# Editing a nanobody against a bacterial tetratricopeptide repeat protein

The target is a tetratricopeptide repeat-containing protein from bacteria.

Target sequence: MPRIVILEDPLSAREHNNLGVAYEKKGKLELAEKEYRKAIKKDKNWDIPYFNLGNIYFKKKEYRKAEEYYRKAIQLNPKNSDAMNNLSYLLYLQGKIDEAYRLIKRAISIKFKPEYIDTLKEIEEKIYESN

Starting nanobody, numbered sequentially rather than by an antibody scheme: QVQLVESGGGLVQAGGSLRLACIASGRTSRIRAMAWFRQAPGKEREFVAAIRILSGITYYGESVKGRFTISRDNAKNTVYLQMNRLKPEDTAVYFCAALTKASSNLDELSKYGFWGQGTQVTVSS

Computed backbone of the complex, before any changes:
């Protein structure tokens, strides 16, 4: 029998990322992770799929991996304030209060969101408790 | 346990400027934020501006954004309100308030446990 020629992956980086978001919304974290990794394979310099992988690993409580992906997202886009907020909260949970504080202030300086103020409040209360 | 004293109010013509000061004393290490509220005759007390003491992050009511600036001098336990381009509708008693419990929203009057006596600002047309 002749071999069937199968096209390589026809989806763009953006299309893979959008599919990952849809899977994540349905709670299908393993499928979401797979699609975000395909998005990275298509465009290794785009911050968003790395940020989304960070969120996946945060949900799975694999915090070392979540941190690595958030940091990569920030490296690729130094204005990704959502990644800064999420990394800041992760560092806060780990007791790394000084770095968490610097990061959340950077996030707020870029964009003002209620979620960022919630993170700031938690960090500042830890600072007040130690003083 | 916290006492607040305002100063700097007065009469000014429209388009003019005033600078209010609020000095905190007592157990000031518990203060998370300080704010200015104002109350015109017959109206409810309205949020003007707030500042987080530790971070210095500032908040403004929509009617004063771009005209008023809140700032702090933590060494003097003092918060300032620089009021520029004043309008007759800015006429009010201005109250300093202090918040000692964590809050994400600094514009809610009910969150502030300590209040000054107020200083009158009158803007003539």
């Amino acid at each position: 029998m002749p071999r069937i020629v199968i096209l390589e992956d026809p989806l763009s980086a953006r299309e893979h990322n959008n599919l990952g978001v849809a899977y994540e919304k349905k709670g299908k974290l393993e499928l979401a992770e797979k699609e975000y990794r395909k998005a990275i394979k298509k465009d290794k310099n785009w911050d968003i799929p790395y940020f989304n992988l960070g969120n996946i690993y945060f949900k799975k409580k694999e915090y070392r991996k979540a941190e690595e992906y958030y940091r990569k997202a920030i490296q690729l886009n130094p204005k990704n304030s959502d990644a800064m907020n999420n990394l800041s909260y992760l560092l806060y949970l780990q007791g790394k209060i000084d770095e968490a504080y610097r990061l959340i202030k950077r996030a707020i300086s870029i964009k003002f969101k209620p979620e960022y103020i919630d993170t700031l409040k938690e960090i500042e209360e830890k600072i007040y408790e130690s003083n | 346990q916290v006492q607040l004293v305002e100063s700097g109010g007065g009469l000014v013509q429209a388009g003019g400027s005033l600078r209010l000061a609020c000095i905190a004393s007592g157990r000031t290490s518990r203060i998370r934020a300080m704010a200015w509220f104002r109350q015109a005759p017959g109206k409810e007390r309205e949020f003007v501006a707030a500042i987080r003491i530790l971070s210095g992050i500032t908040y403004y009511g929509e009617s004063v954004k771009g005209r008023f600036t809140i700032s702090r001098d933590n060494a003097k336990n003092t918060v300032y309100l620089q009021m520029n381009r004043l309008k007759p509708e800015d006429t009010a008693v201005y109250f300093c308030a202090a918040l000692t419990k964590a809050s994400s929203n600094l514009d809610e009057l009910s969150k502030y446990g300590f209040w000054g006596q107020g200083t009158q600002v009158t803007v003539s047309s």

Every structure and outcome here is computed rather than measured, with each effect judged by comparing predicted interfaces.

## Step 1

Problem: The binder's Arg32, in CDR1, forms a salt bridge with target Glu125 and rests on Tyr128. Its Leu54, in CDR2, lies against target Tyr101, Glu124, Ile127 and Tyr128. How does changing arginine 32 to histidine and leucine 54 to arginine affect predicted binding strength?

Solution: Predicted strength decreases sharply, and the variant has no reliable placement on the target. Histidine probably cannot keep the salt bridge, while arginine brings charge into a largely nonpolar patch.

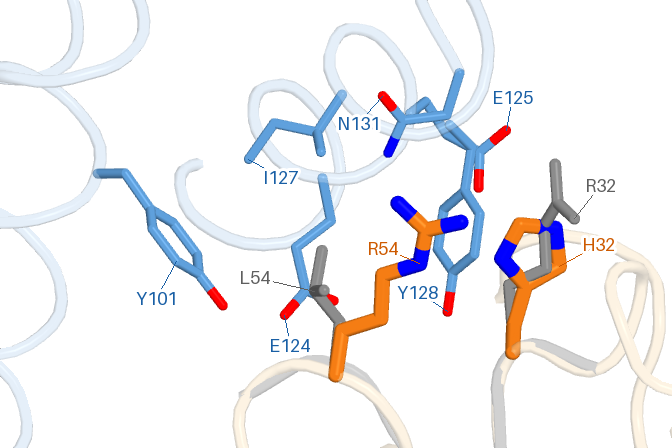
Leucine 54 to arginine and arginine 32 to histidine, overlaid on the earlier pose, with old side chains gray, new ones orange and target residues, including Tyr101, Glu125 and Tyr128, blue. Each close-up shows one of several predicted models, with close polar atoms joined by dashes; some don't hold up in repeat predictions, and the text doesn't count them.

## Step 2

Problem: The binder's Ile53 only grazes target Tyr128, while its Ser55 hydrogen-bonds with target Tyr101 and Glu124. Is changing isoleucine 53 to phenylalanine and serine 55 to histidine favourable or unfavourable for predicted binding?

Solution: Strongly unfavourable. No dependable complex is predicted, possibly because two new rings crowd a loop that sits close to the target.

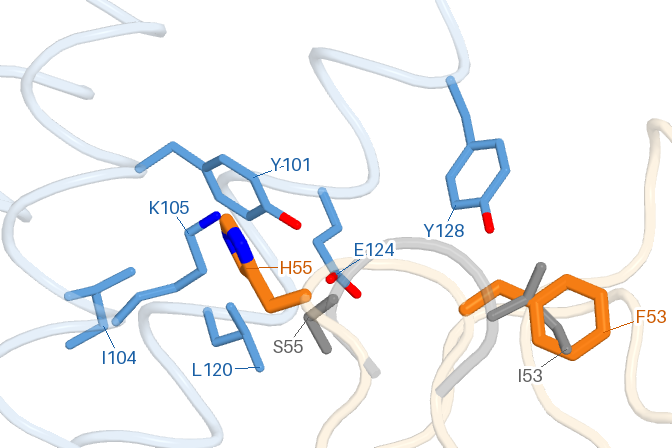
Serine 55 to histidine and isoleucine 53 to phenylalanine, overlaid on the earlier pose beside target Tyr101, Glu124 and Tyr128.

## Step 3

Problem: The binder's Arg32 pairs with target Glu125, its Leu54 fills the patch around target Ile127, and its Ser104, in CDR3, hydrogen-bonds to target Asp118. Tag the prediction for arginine 32 to leucine, leucine 54 to glutamate and serine 104 to arginine: better, worse or tie?

Solution: Much worse, with the binder's position left uncertain. Removing a salt bridge and placing a negative charge beside target Glu124 are both plausible causes.

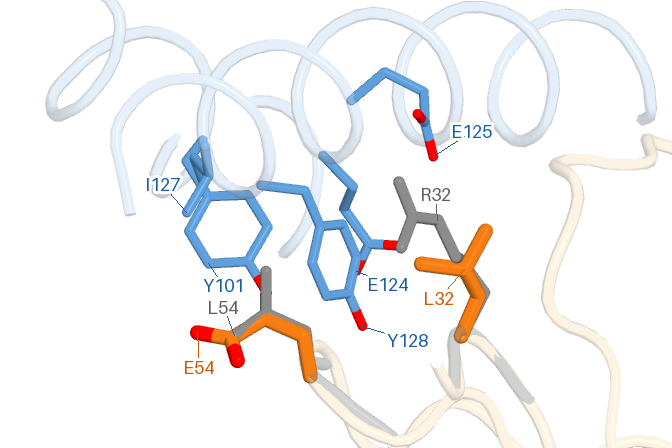
Leucine 54 to glutamate and arginine 32 to leucine, superimposed on the earlier pose near target Glu124, Glu125 and Ile127.

## Step 4

Problem: The binder's Ser29 brushes target Tyr128, the ring its Arg32 leans on while reaching target Glu125. True or false: changing serine 29 to valine and arginine 32 to isoleucine weakens predicted binding.

Solution: True, it is predicted to become far weaker, and no clear interface emerges. Short, branched isoleucine may be a poor substitute for arginine's reach and charge, though the valine could also contribute.

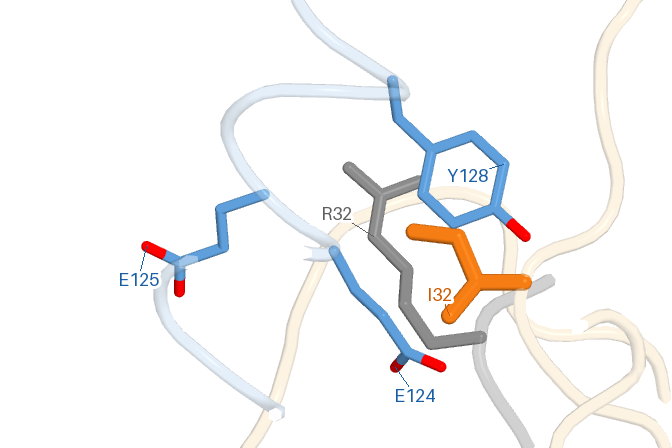
Arginine 32 to isoleucine, with target Glu124, Glu125 and Tyr128.

## Step 5

Problem: The binder's Tyr59, in CDR2, rests against target Phe112, and its Ser104 bonds to target Asp118. Does changing tyrosine 59 to tryptophan and serine 104 to aspartate cost predicted affinity?

Solution: Yes, much predicted affinity is lost, so the starting nanobody remains the best design so far. The new contacts are uncertain, but aspartate probably repels target Asp118, and tryptophan may fit poorly beside Phe112.

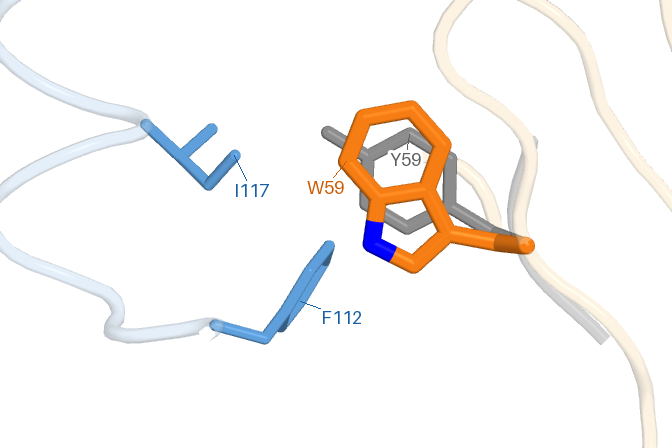
Tyrosine 59 to tryptophan, with target Phe112 and Ile117.

## Step 6

Problem: The binder's Tyr59 touches target Phe112, and its Ala102, in CDR3, touches target Lys121 and Glu125. Identify the impact of tyrosine 59 to phenylalanine with alanine 102 to leucine on modelled binding strength.

Solution: Modelled strength increases, and both edits enter the best design so far. The binder's Phe59 meets target Ile117 as well as Phe112, and its Leu102 lies on target Glu124 and Tyr128.

Elsewhere, the binder's Arg52 gains a salt bridge to target Glu124 while its Arg32 loses the one to Glu125. Backbone hydrogen bonds from binder Ile31 to target Tyr128 and binder Ser55 to target Tyr101 also disappear. Added nonpolar contact may outweigh these losses, but neither edit can be credited alone.

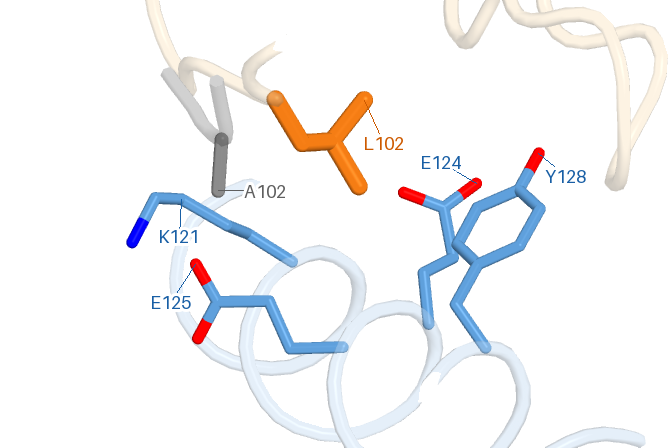
Alanine 102 to leucine, with target Lys121, Glu124, Glu125 and Tyr128.

## Step 7

Problem: The binder's Leu102 now contacts target Glu124 and Tyr128, and its Ser104 still bonds to target Asp118. State whether leucine 102 to phenylalanine with serine 104 to glycine is favourable or unfavourable for predicted binding.

Solution: Very unfavourable, with no trustworthy docking arrangement. The rigid ring may not fit where leucine does, and glycine may loosen CDR3.

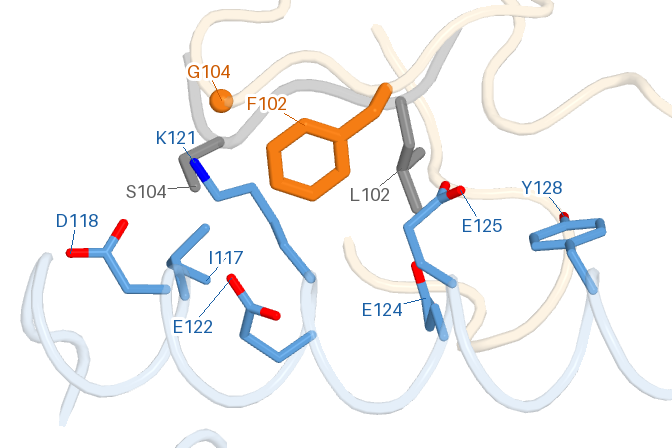
Leucine 102 to phenylalanine and serine 104 to glycine, with target Asp118, Lys121, Glu124 and Tyr128.

## Step 8

Problem: The binder's Arg32 and Leu102 both touch target Tyr128, and its Ser55 sits against target Tyr101 and Leu120 while hydrogen-bonding to Glu124. Tag the prediction for arginine 32 to lysine, serine 55 to tryptophan and leucine 102 to tyrosine: better, worse or tie?

Solution: Far worse, and the complex cannot be placed reliably. Lysine keeps the charge, so crowding by the aromatic rings seems likelier, especially in serine's small space.

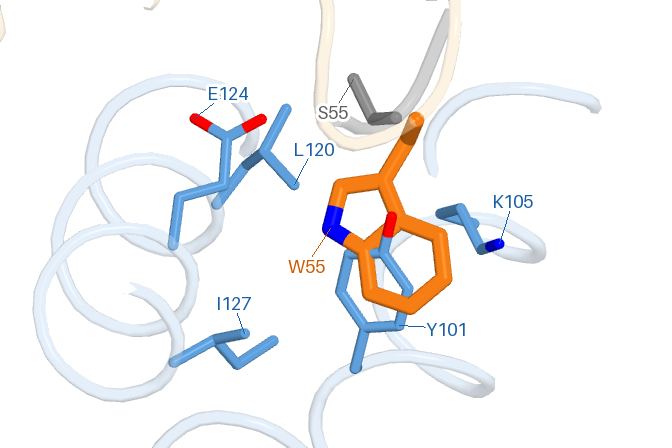
Serine 55 to tryptophan, overlaid on the earlier pose among target Tyr101, Leu120 and Glu124.

## Step 9

Problem: The binder's Leu54 contacts target Glu124, Ile127 and Tyr128 and has a backbone hydrogen bond with Tyr101. Its Phe59 meets target Phe112 and Ile117, and its Ser104 bonds to target Asp118. True or false: changing leucine 54 to isoleucine, phenylalanine 59 to methionine and serine 104 to alanine weakens predicted binding.

Solution: True, it is expected to become much weaker, with no settled binding mode. All three replacements are nonpolar, which suggests that hydrophobicity without the matching shape is not enough.

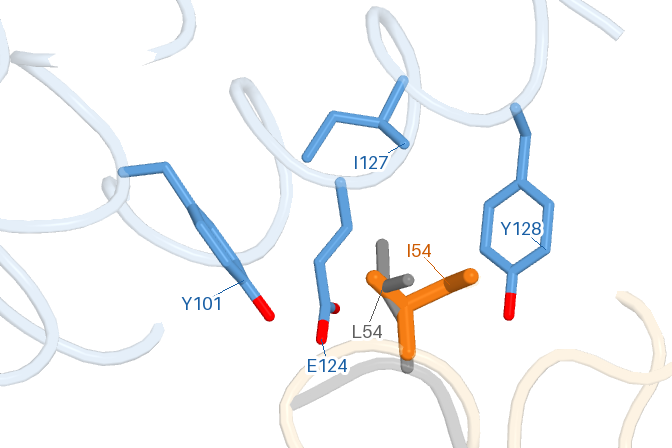
Leucine 54 to isoleucine, with target Tyr101, Glu124, Ile127 and Tyr128.

## Step 10

Problem: The binder's Arg32, Arg52 (in CDR2) and Ser104 engage target Tyr128, Glu124 and Asp118, respectively. Does changing arginine 32 to methionine, arginine 52 to methionine and serine 104 to tyrosine reduce computed affinity?

Solution: Yes, computed affinity falls steeply, leaving the contacts unresolved. Removing two positive charges at once may be costly against this acidic helix, although the tyrosine's effect cannot be separated.

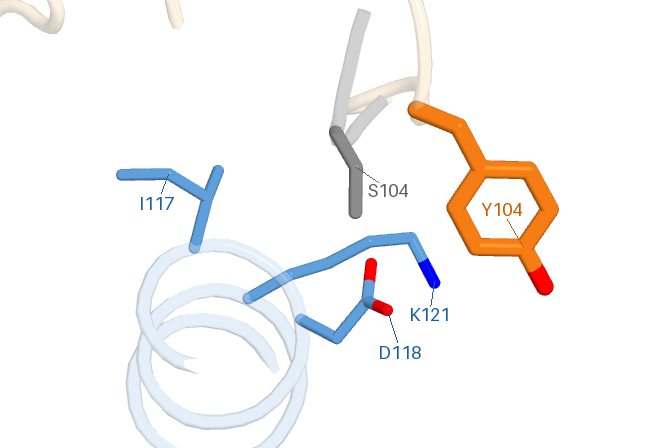
Serine 104 to tyrosine, superimposed on the earlier pose near target Ile117, Asp118 and Lys121.

## Step 11

Problem: The binder's Arg52 forms a salt bridge with target Glu124, and its Ile57 sits against target Ile108. Identify the impact of arginine 52 to tyrosine with isoleucine 57 to leucine on predicted binding strength.

Solution: Predicted strength decreases greatly, and no convincing complex forms. A stiff ring at position 52 or altered branching at 57 may disturb the fit of CDR2.

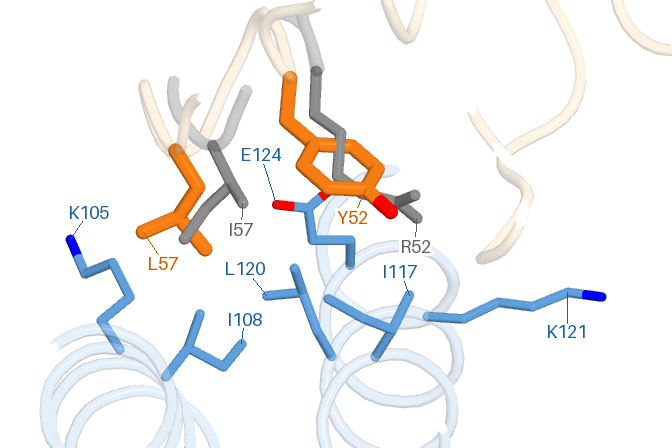
Arginine 52 to tyrosine and isoleucine 57 to leucine, with target Ile108, Leu120 and Glu124.

## Step 12

Problem: The binder's Arg32 and Leu54 share target Tyr128, and the leucine also reaches target Tyr101, Glu124 and Ile127. Is changing arginine 32 to glutamine and leucine 54 to isoleucine favourable or unfavourable for modelled binding?

Solution: Highly unfavourable, with the binder's orientation in doubt. Isoleucine branches closer to the backbone and may fill the patch poorly, while glutamine gives up a charge near the target's glutamates.

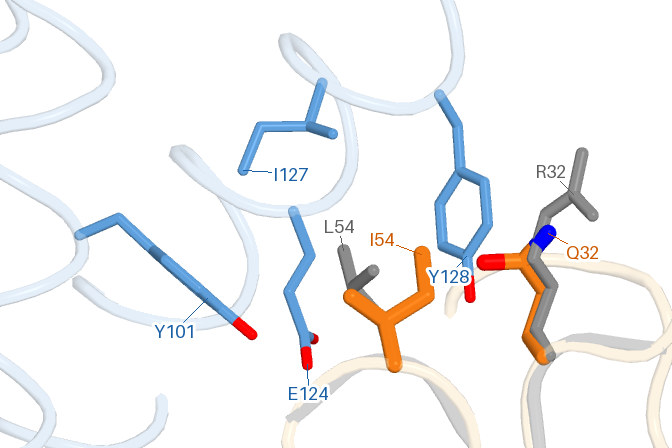
Leucine 54 to isoleucine and arginine 32 to glutamine, overlaid on the earlier pose beside target Tyr101, Ile127 and Tyr128.

## Step 13

Problem: The binder's Leu54 nestles against target Glu124, Ile127 and Tyr128, whereas its Ser103 only skims target Lys121. Tag the prediction for leucine 54 to valine with serine 103 to tyrosine: better, worse or tie?

Solution: Worse by a wide margin, without a reliable interface to inspect. Valine is probably too short to replace leucine, though the tyrosine could also upset CDR3.

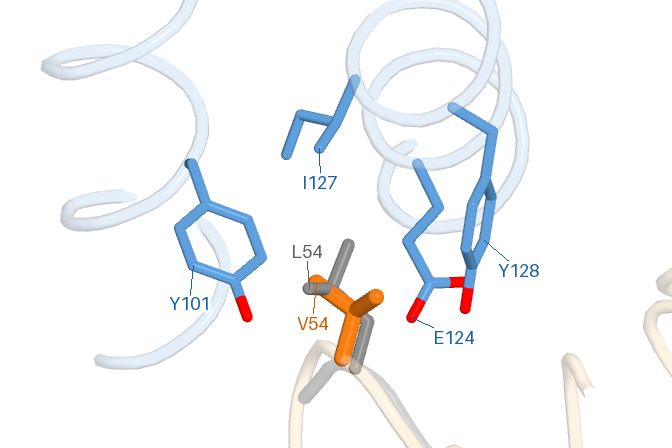
Leucine 54 to valine, with target Tyr101, Glu124, Ile127 and Tyr128.

## Step 14

Problem: The binder's Arg52 pairs with target Glu124, its Ser104 bonds to target Asp118, and its Leu109, in CDR3, makes no consistent contact. True or false: changing arginine 52 to isoleucine, serine 104 to tryptophan and leucine 109 to glutamate weakens predicted binding.

Solution: False, predicted binding becomes stronger, and all three edits carry forward. The binder's Trp104 lies on target Pro114 and Ile117, its Ile52 just grazes target Leu120 and Glu124, and its Glu109 finds no steady partner on the target.

The binder's Arg32 regains its salt bridge to target Glu125, and its Ser55 gains a backbone hydrogen bond with target Glu124. Its Leu54 loses the bond to target Tyr101, and its Leu102 leaves target Glu124 and Tyr128. Tryptophan's broad nonpolar face plausibly repays the lost contacts, but its contribution is not isolated.

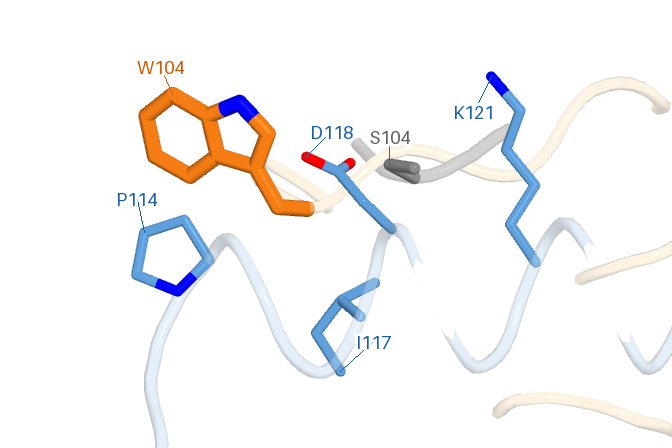
Serine 104 to tryptophan, with target Pro114, Ile117, Asp118 and Lys121.

## Step 15

Problem: The binder's Leu99 and Leu106, both in CDR3, have no lasting contact with the target. Does changing leucine 99 to methionine and leucine 106 to phenylalanine cost predicted affinity?

Solution: No, the variant gains predicted affinity, and both edits are kept. The binder's Phe106 reaches target Ile117, and its Trp104 now also meets target Phe112. A larger hydrophobic cluster is the likely reason, although binder Met99, still without steady contact, may help indirectly.

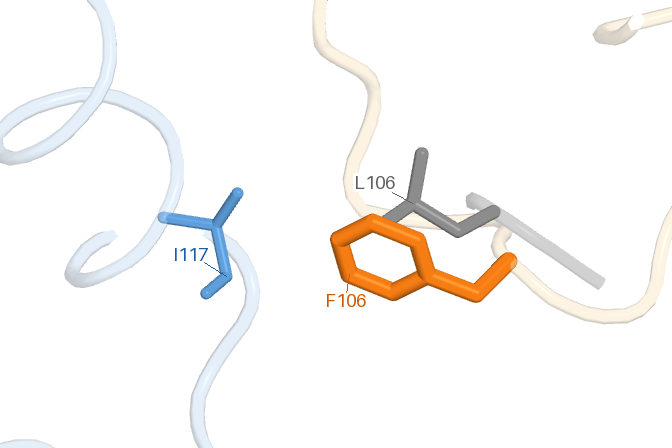
Leucine 106 to phenylalanine, with target Ile117.

## What does this target want from a binder?

The overall best design combines the edits of steps 6, 14 and 15 and is predicted to bind far better than the starting nanobody.

Final sequence: QVQLVESGGGLVQAGGSLRLACIASGRTSRIRAMAWFRQAPGKEREFVAAIIILSGITFYGESVKGRFTISRDNAKNTVYLQMNRLKPEDTAVYFCAAMTKLSWNFDEESKYGFWGQGTQVTVSS

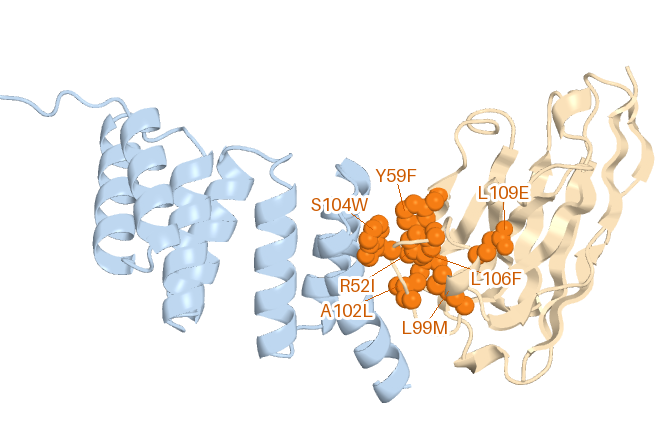
The whole final complex, with the target pale blue, the binder pale orange and side chains that differ from the start as orange spheres.

The predictions favour nonpolar, mostly aromatic coverage of target Phe112, Pro114 and Ile117, supplied by the binder's Phe59, Leu102, Trp104 and Phe106. They also favour keeping four starting residues: Arg32 for charge and reach at target Glu125 and Tyr128, Leu54 for its fit among target Tyr101, Ile127 and Tyr128, small Ser55 for backbone hydrogen bonds with target Tyr101 and Glu124, and Ile57 for nonpolar contact with target Ile108.

The predictions disfavour variants that replace binder Arg32 or Leu54, even conservatively, put rings at binder positions 55 or 102, or add acidic residues facing target Asp118 or Glu124. Because every step combines edits, these warnings about single positions remain inferences.